Biochemist: The target is a bacterial SUI1 domain-containing protein: MSEIFFSTDPRFCSHCKHIPCICNRLGAPKKQTEPVRVRFAKNAKGSGMTLVERLPLHPEGKEELLKKLKKSLGCGGTVKEGRLEIQGEKKQQTAALLEKEGYKVRVL

The starting nanobody, numbered sequentially along its chain, is: QVQLVETGGGLVQPGGSLKLSCAASGSSISKYTMGWYRQAPGKQRELVATMLLAGNTYSEDSVKGRFTISRDNAKNTVYLQMNSLKPEDTAVYYCNALDVENVKNQYWGQGTQVTVSS

Predicted complex (target, then binder):
């Protein structure tokens, strides 16, 4: 499924980027239509951020998930533009934690 | 608590295949997210392939379609099947076990050298 960046469809959810919205308030949704994506975005020297995208969560749920991830990973992170940004190259650890939380996950 | 030993590295020609093994002892691999990393000279160690507890597997784009991670729980061993090898695959390959109950606990093997050259 191609990523929908923006849509004028009134059912479009700016949080999860789906038509219709599949967000849960908290926790993994009962039915997940596509996997949460985990990738690493390198800076010029190979440092960077682990990104968690396509989370089917409202903003409150994203903040709660980030809090859990930061505690487990022992590192910083932020919610930015609907995705989680986790300090460092933590793709494997993040994917493992997301699977434990009940999400279907794709590591890119 | 788990000890990992990689074997199966070696010298291979471009286009060739190798199968790496990671024998685990001290604990069952079924408790861990297992992965393969590699480190080429002058580069950072990078994730190559991972297997989550549910059995889902993932490979980096640079090896997608060529490398496959698998496991045999009865032998307590994880594998990396490497096909269509290229010179840029030359690196030391490391097996990794990640404790999902405490993801700061990671265990590493000593690594096995893979060299792809004519």
């Amino acid at each position: 499924m191609s990523e929908i960046f923006f849509s004028t469809d009134p059912r479009f959810c700016s949080h999860c980027k789906h038509i219709p919205c599949i967000c849960n308030r908290l926790g993994a949704p009962k039915k997940q239509t596509e996997p949460v994506r985990v990738r690493f975005a390198k800076n010029a020297k190979g440092s960077g951020m682990t990104l968690v995208e396509r989370l089917p969560l409202h903003p409150e749920g994203k903040e709660e998930l980030l809090k859990k991830l930061k505690k487990s990973l022992g590192c910083g992170g932020t919610v930015k533009e609907g995705r989680l940004e986790i300090q460092g190259e933590k793709k494997q650890q993040t994917a493992a934690l997301l699977e434990k939380e009940g999400y279907k996950v794709r590591v890119l | 608590q788990v000890q990992l030993v990689e074997t199966g590295g070696g010298l291979v020609q471009p286009g060739g295949s190798l199968k790496l093994s990671c024998a685990a002892s001290g604990s069952s691999i079924s408790k861990y997210t297992m992965g393969w990393y590699r480190q080429a000279p002058g580069k950072q160690r990078e994730l190559v392939a991972t297997m989550l507890l549910a059995g889902n597997t993932y490979s980096e784009d640079s090896v997608k379609g060529r490398f496959t991670i698998s496991r045999d729980n009865a032998k307590n061993t994880v594998y990396l099947q490497m096909n269509s090898l290229k010179p840029e695959d030359t690196a030391v390959y490391y097996c990794n076990a990640l404790d999902v109950e405490n993801v700061k606990n990671q265990y590493w093997g000593q690594g096995t050298q893979v060299t792809v050259s004519s």

Structural biologist: All the structures and outcomes we discuss are computed predictions, and none comes from an experiment.

Biochemist: The first trial pairs Y58→F in the binder's CDR2 with L98→E in CDR3. What happens?

Structural biologist: The pair is predicted to weaken binding greatly. Originally, Y58 rests against target V107, and L98 against target Q92 and Q93. The variant cannot be placed reliably on the target. Burying a charge at 98 may be costly, but this trial cannot separate that from losing the tyrosine hydroxyl.

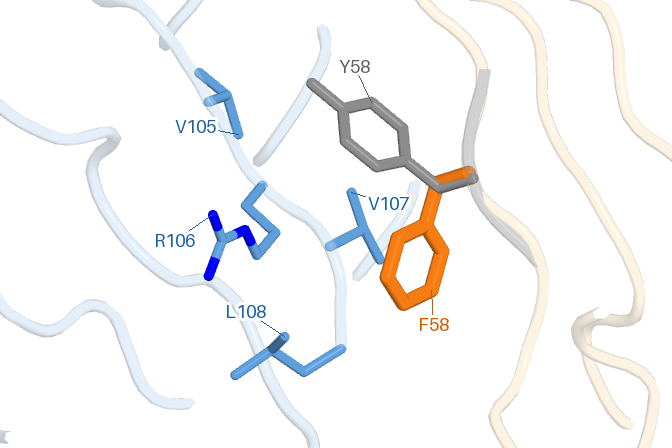
Y58→F is overlaid on the earlier pose near target V107 and L108, with the old side chain gray, the new one orange and target residues blue. Dashes in these pictures mark polar contacts in a single prediction; the description keeps to bonds found in a majority of the models.

Biochemist: What about G35→L, in CDR1?

Structural biologist: It ranks far worse. G35 only grazes target Q92, and with leucine no dependable binding arrangement emerges. Glycine has no side chain, so I suspect there is little room for one. The starting design remains the parent, meaning the best design so far.

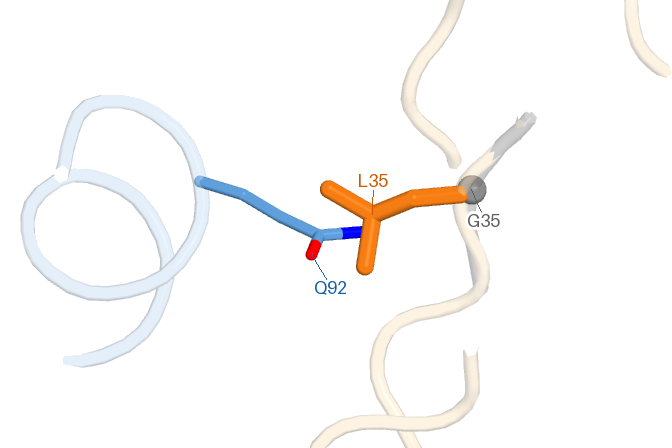
G35→L is superimposed on the parent's pose beside target Q92.

Biochemist: And A54→S, in CDR2?

Structural biologist: That is predicted to strengthen binding, and it is carried forward. Alanine hydrogen-bonds to target E99 through its backbone alone. Serine keeps that bond and adds one from its hydroxyl, a compact donor well suited to a carboxylate.

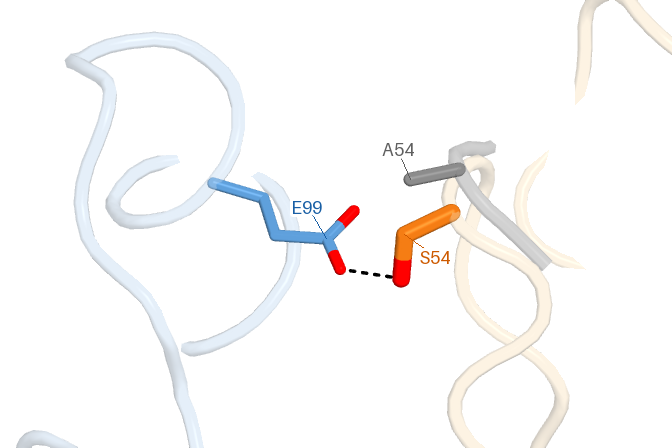
A54→S is shown with target E99.

Biochemist: How does K104→R in CDR3 compare?

Structural biologist: It ranks about the same, so lysine stays. K104 skims the target from K71 to G74, while arginine settles against L73 and G74. The positive charge is preserved, and the closer fit brings no apparent benefit.

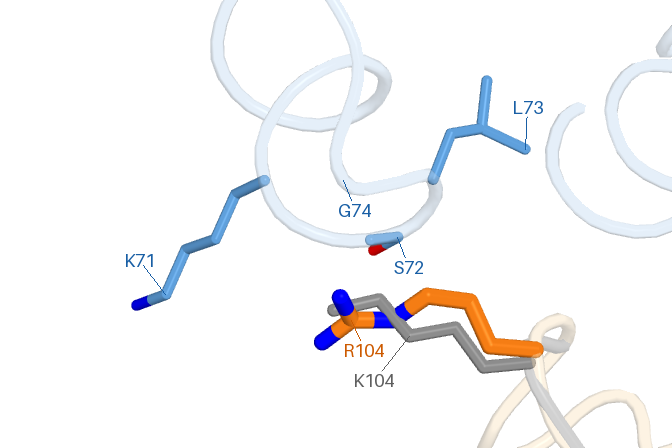
K104→R appears alongside target K71, S72, L73 and G74.

Biochemist: What comes of combining T33→V in CDR1 with E101→D in CDR3?

Structural biologist: This variant is expected to be a stronger binder and becomes the parent. Valine retains threonine's contact with target Q92 and also reaches A96, a plausible partner for the methyl that replaces the hydroxyl. The shorter aspartate preserves the salt bridge to target K100. Either edit, or both, could account for the gain.

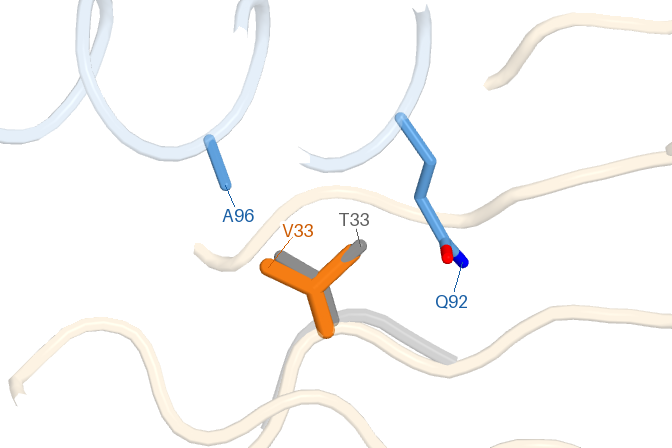
T33→V is drawn with target Q92 and A96.

Biochemist: Back in CDR2, what does S54→G do?

Structural biologist: It is predicted to bind worse. The backbone still bonds to target E99, but the hydroxyl's bond is gone, supporting a useful role for serine's side chain. Elsewhere, target Q92 gains packing from binder T50 but loses a hydrogen bond with binder N96.

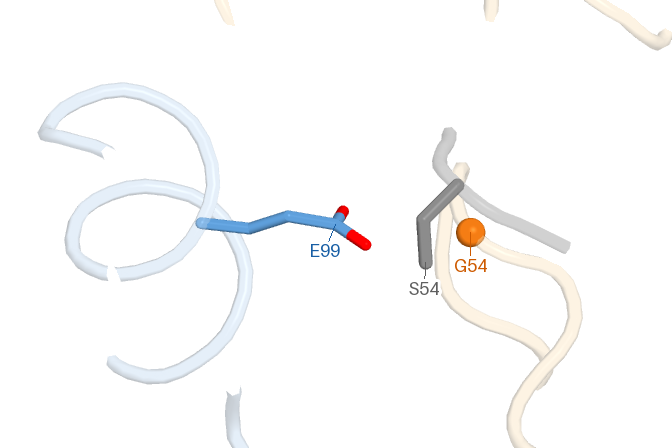
S54→G is shown next to target E99.

Biochemist: Suppose G35→L comes together with L98→S?

Structural biologist: The combination ranks far below the parent. G35 and L98 both lie by target Q92, with L98 also covering Q93, and the variant has no trustworthy placement. G35→L was already very damaging alone, so we learn little about serine.

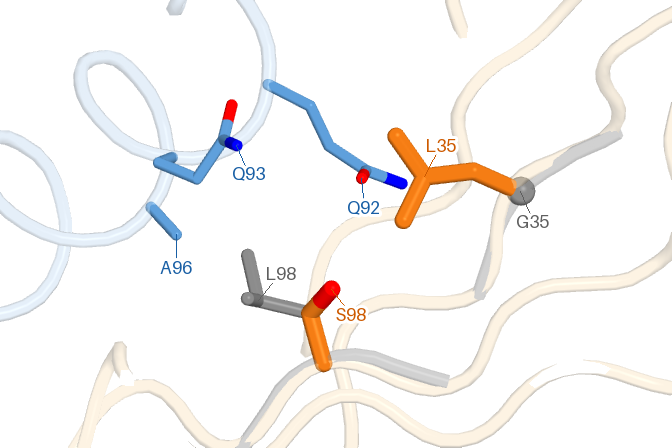
L98→S and G35→L are laid onto the parent's pose near target Q92, Q93 and A96.

Biochemist: How about V103→E, in CDR3?

Structural biologist: Expect a much weaker binder. V103 nestles among target S72, L73, Q93 and L97. The glutamate variant yields no convincing complex, probably because a site lined by leucines offers little compensation for stripping water from a carboxylate.

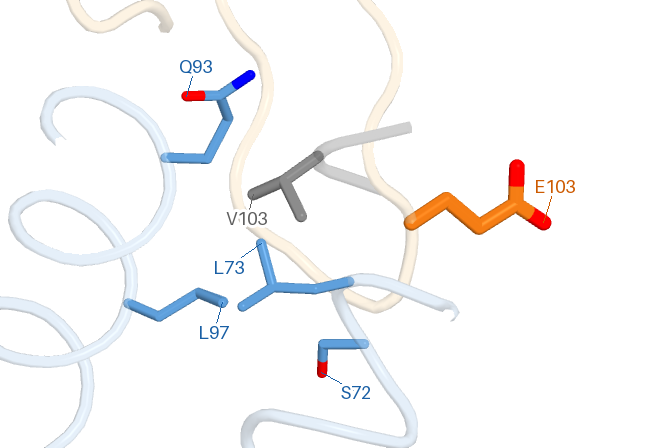
V103→E is overlaid on the parent's pose among target S72, L73, Q93 and L97.

Biochemist: What does G35→K do in CDR1?

Structural biologist: It is predicted to weaken binding sharply. Glycine's light contact with target Q92 gives way to an uncertain placement of the whole binder. Since both hydrophobic leucine and charged lysine fare badly, bulk is the likely shared problem.

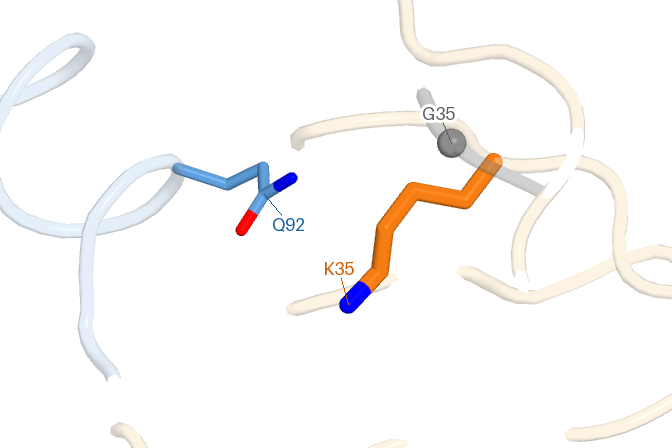
G35→K is shown with target Q92.

Biochemist: And K104→H, in CDR3?

Structural biologist: That ranks worse. In this parent, lysine lies against target L73, whereas histidine hydrogen-bonds to the backbone of target S72. Meanwhile, binder N96 loses its bond to target Q92, and binder V103 its packing against S72. Those losses may outweigh the new bond.

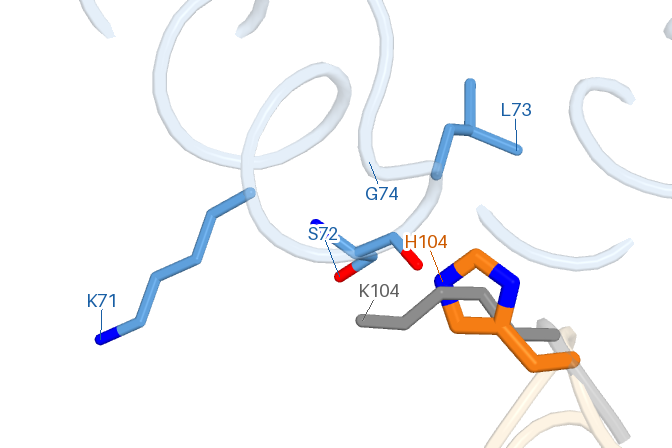
K104→H appears beside target residues K71 through G74.

Biochemist: Where does S54→E land?

Structural biologist: It is predicted to bind far worse. Serine's hydrogen bonds to target E99 vanish, and the two carboxylates now sit close together, presumably repelling each other. Binder T50 also trades its hydrogen bond to target Q92 for packing, and binder V103 stops packing against target L73.

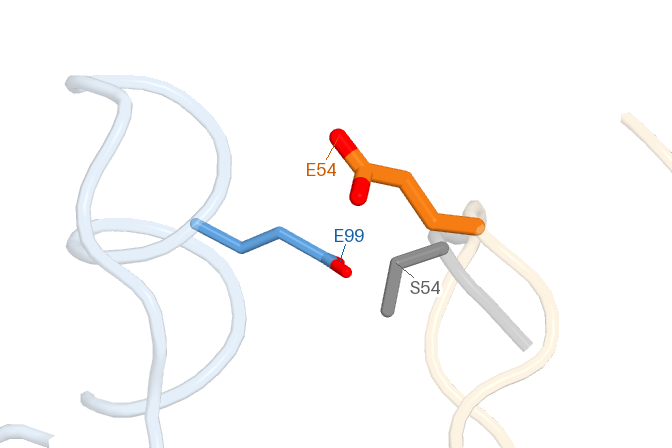
S54→E is drawn beside target E99.

Biochemist: What happens with L98→Q by itself?

Structural biologist: The result is expected to be a far weaker binder. Leucine lies across target Q92 and Q93, while glutamine leaves no reliable complex to inspect. Although those target residues have polar tips, their methylene stems may prefer a nonpolar neighbor.

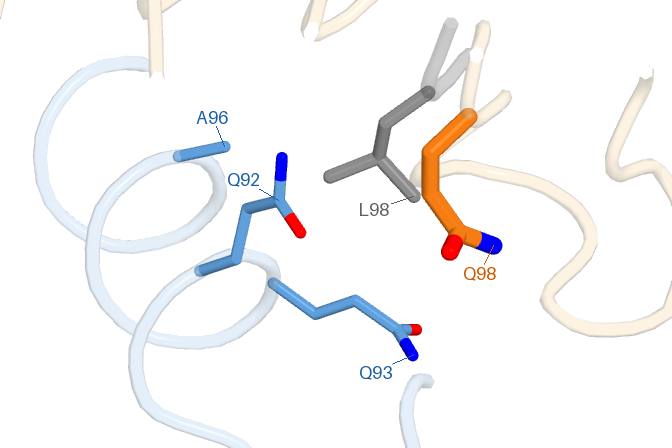
L98→Q is shown with target Q92, Q93 and A96.

Biochemist: Further along CDR3, how does Q106→M fare?

Structural biologist: It ranks better and joins the parent. Glutamine only brushes target Q92 and Q93, whereas methionine packs against Q93, perhaps because its flexible, nonpolar chain fits that stem. Binder V100 also gains contact with target A96 and K100, and binder T50 packs against Q92.

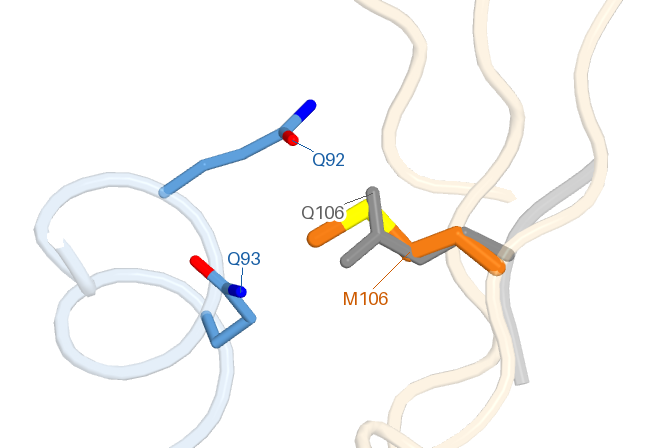
Q106→M appears with target Q92 and Q93.

Biochemist: And M106→F at the same position?

Structural biologist: Phenylalanine is predicted to weaken binding, so methionine stays. Both lie against target Q93, and the contacts do not explain the difference. A rigid ring may simply fit less comfortably.

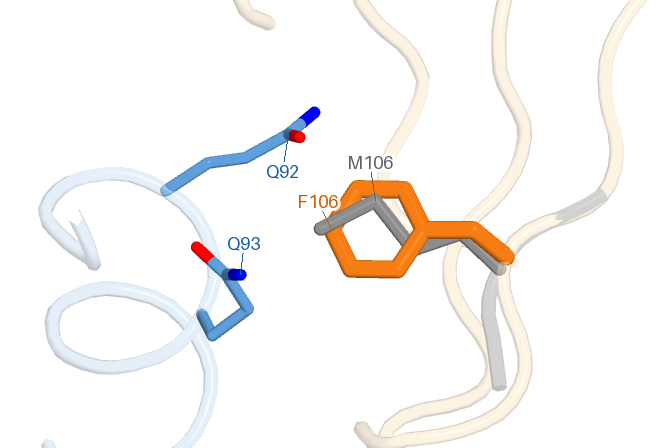
M106→F is drawn near target Q92 and Q93.

Biochemist: What about S54→N, in CDR2?

Structural biologist: It ranks worse. Asparagine keeps both kinds of hydrogen bond to target E99 and adds packing, and the backbone of binder L53 bonds to E99 too. However, binder N56 loses its bond to the backbone of target V105, and binder Y58 loses its bond to target K91 and its packing against L108. Accommodating the larger residue may disturb the rest of CDR2.

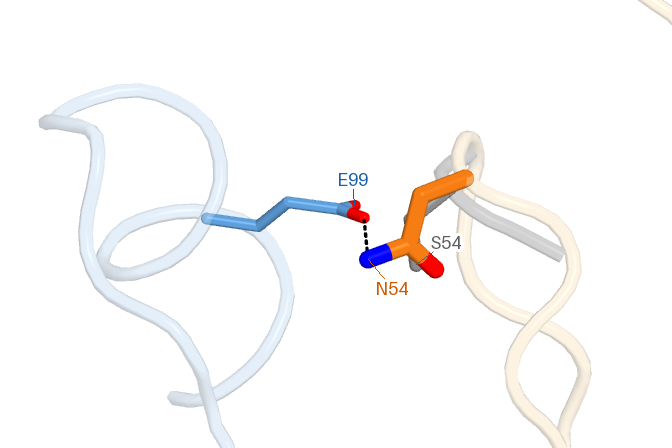
S54→N is shown alongside target E99.

Biochemist: How does L98→Y compare with the parent?

Structural biologist: It is expected to bind worse. Leucine contacts target Q92 and Q93, while tyrosine shifts to Q93 and A96. Binder V103 also loses its packing against target L73, Q93 and L97, suggesting that the ring crowds out this neighbor.

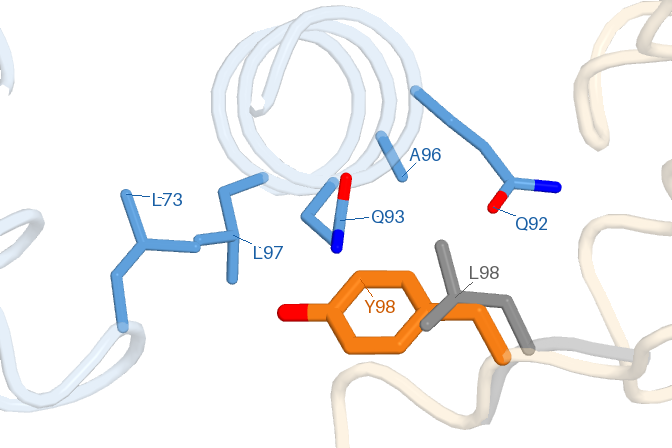
L98→Y appears among target L73, Q92, Q93, A96 and L97.

Biochemist: And L52→K, in CDR2?

Structural biologist: That edit is predicted to weaken binding severely. Leucine rests against A95 and E99 on the target's helix, and the lysine variant has no credible docked arrangement. Despite the opposite charge on E99, this spot seems to need nonpolar packing.

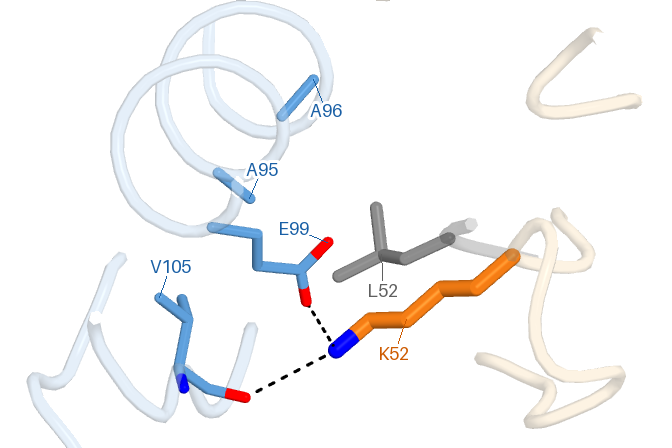
L52→K is drawn with target A95, A96, E99 and V105.

Biochemist: Which design comes out best overall?

Structural biologist: The one carrying T33→V, A54→S, E101→D and Q106→M. It ranks far better than the start, with moderate confidence in its predicted interface. Its sequence is: QVQLVETGGGLVQPGGSLKLSCAASGSSISKYVMGWYRQAPGKQRELVATMLLSGNTYSEDSVKGRFTISRDNAKNTVYLQMNSLKPEDTAVYYCNALDVDNVKNMYWGQGTQVTVSS

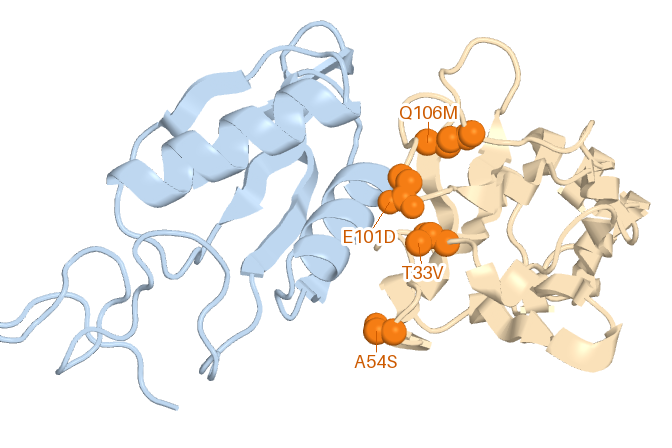
The whole final complex shows the target in pale blue and the binder in pale orange, with side chains that differ from the start as orange spheres.

Biochemist: So what does this target want from a binder?

Structural biologist: The predictions favor a close fit along the target helix running from K91 to K100. Target Q92 is central, hydrogen-bonding with binder Y37, T50 and N96 while V33, L47 and L98 pack around it. Binder N56 and Y58 extend the interface toward target V105, V107 and L108.

On the binder, they favor nonpolar, nonaromatic side chains at the main packing sites: leucine at 52 and 98, valine at 103 and methionine at 106. Serine is the best residue tried at 54, donating a hydrogen bond to target E99 with little bulk. An acidic residue at 101 pairs with target K100, though aspartate there is supported only jointly with valine at 33. Lysine and arginine serve about equally at 104.

They argue against bulk at 35, charge at 52 or 103, glutamine at 98, aromatic rings at 98 or 106, histidine at 104, and a negative charge facing target E99. They also disfavor winning a local contact at the expense of the packing and hydrogen bonds around it.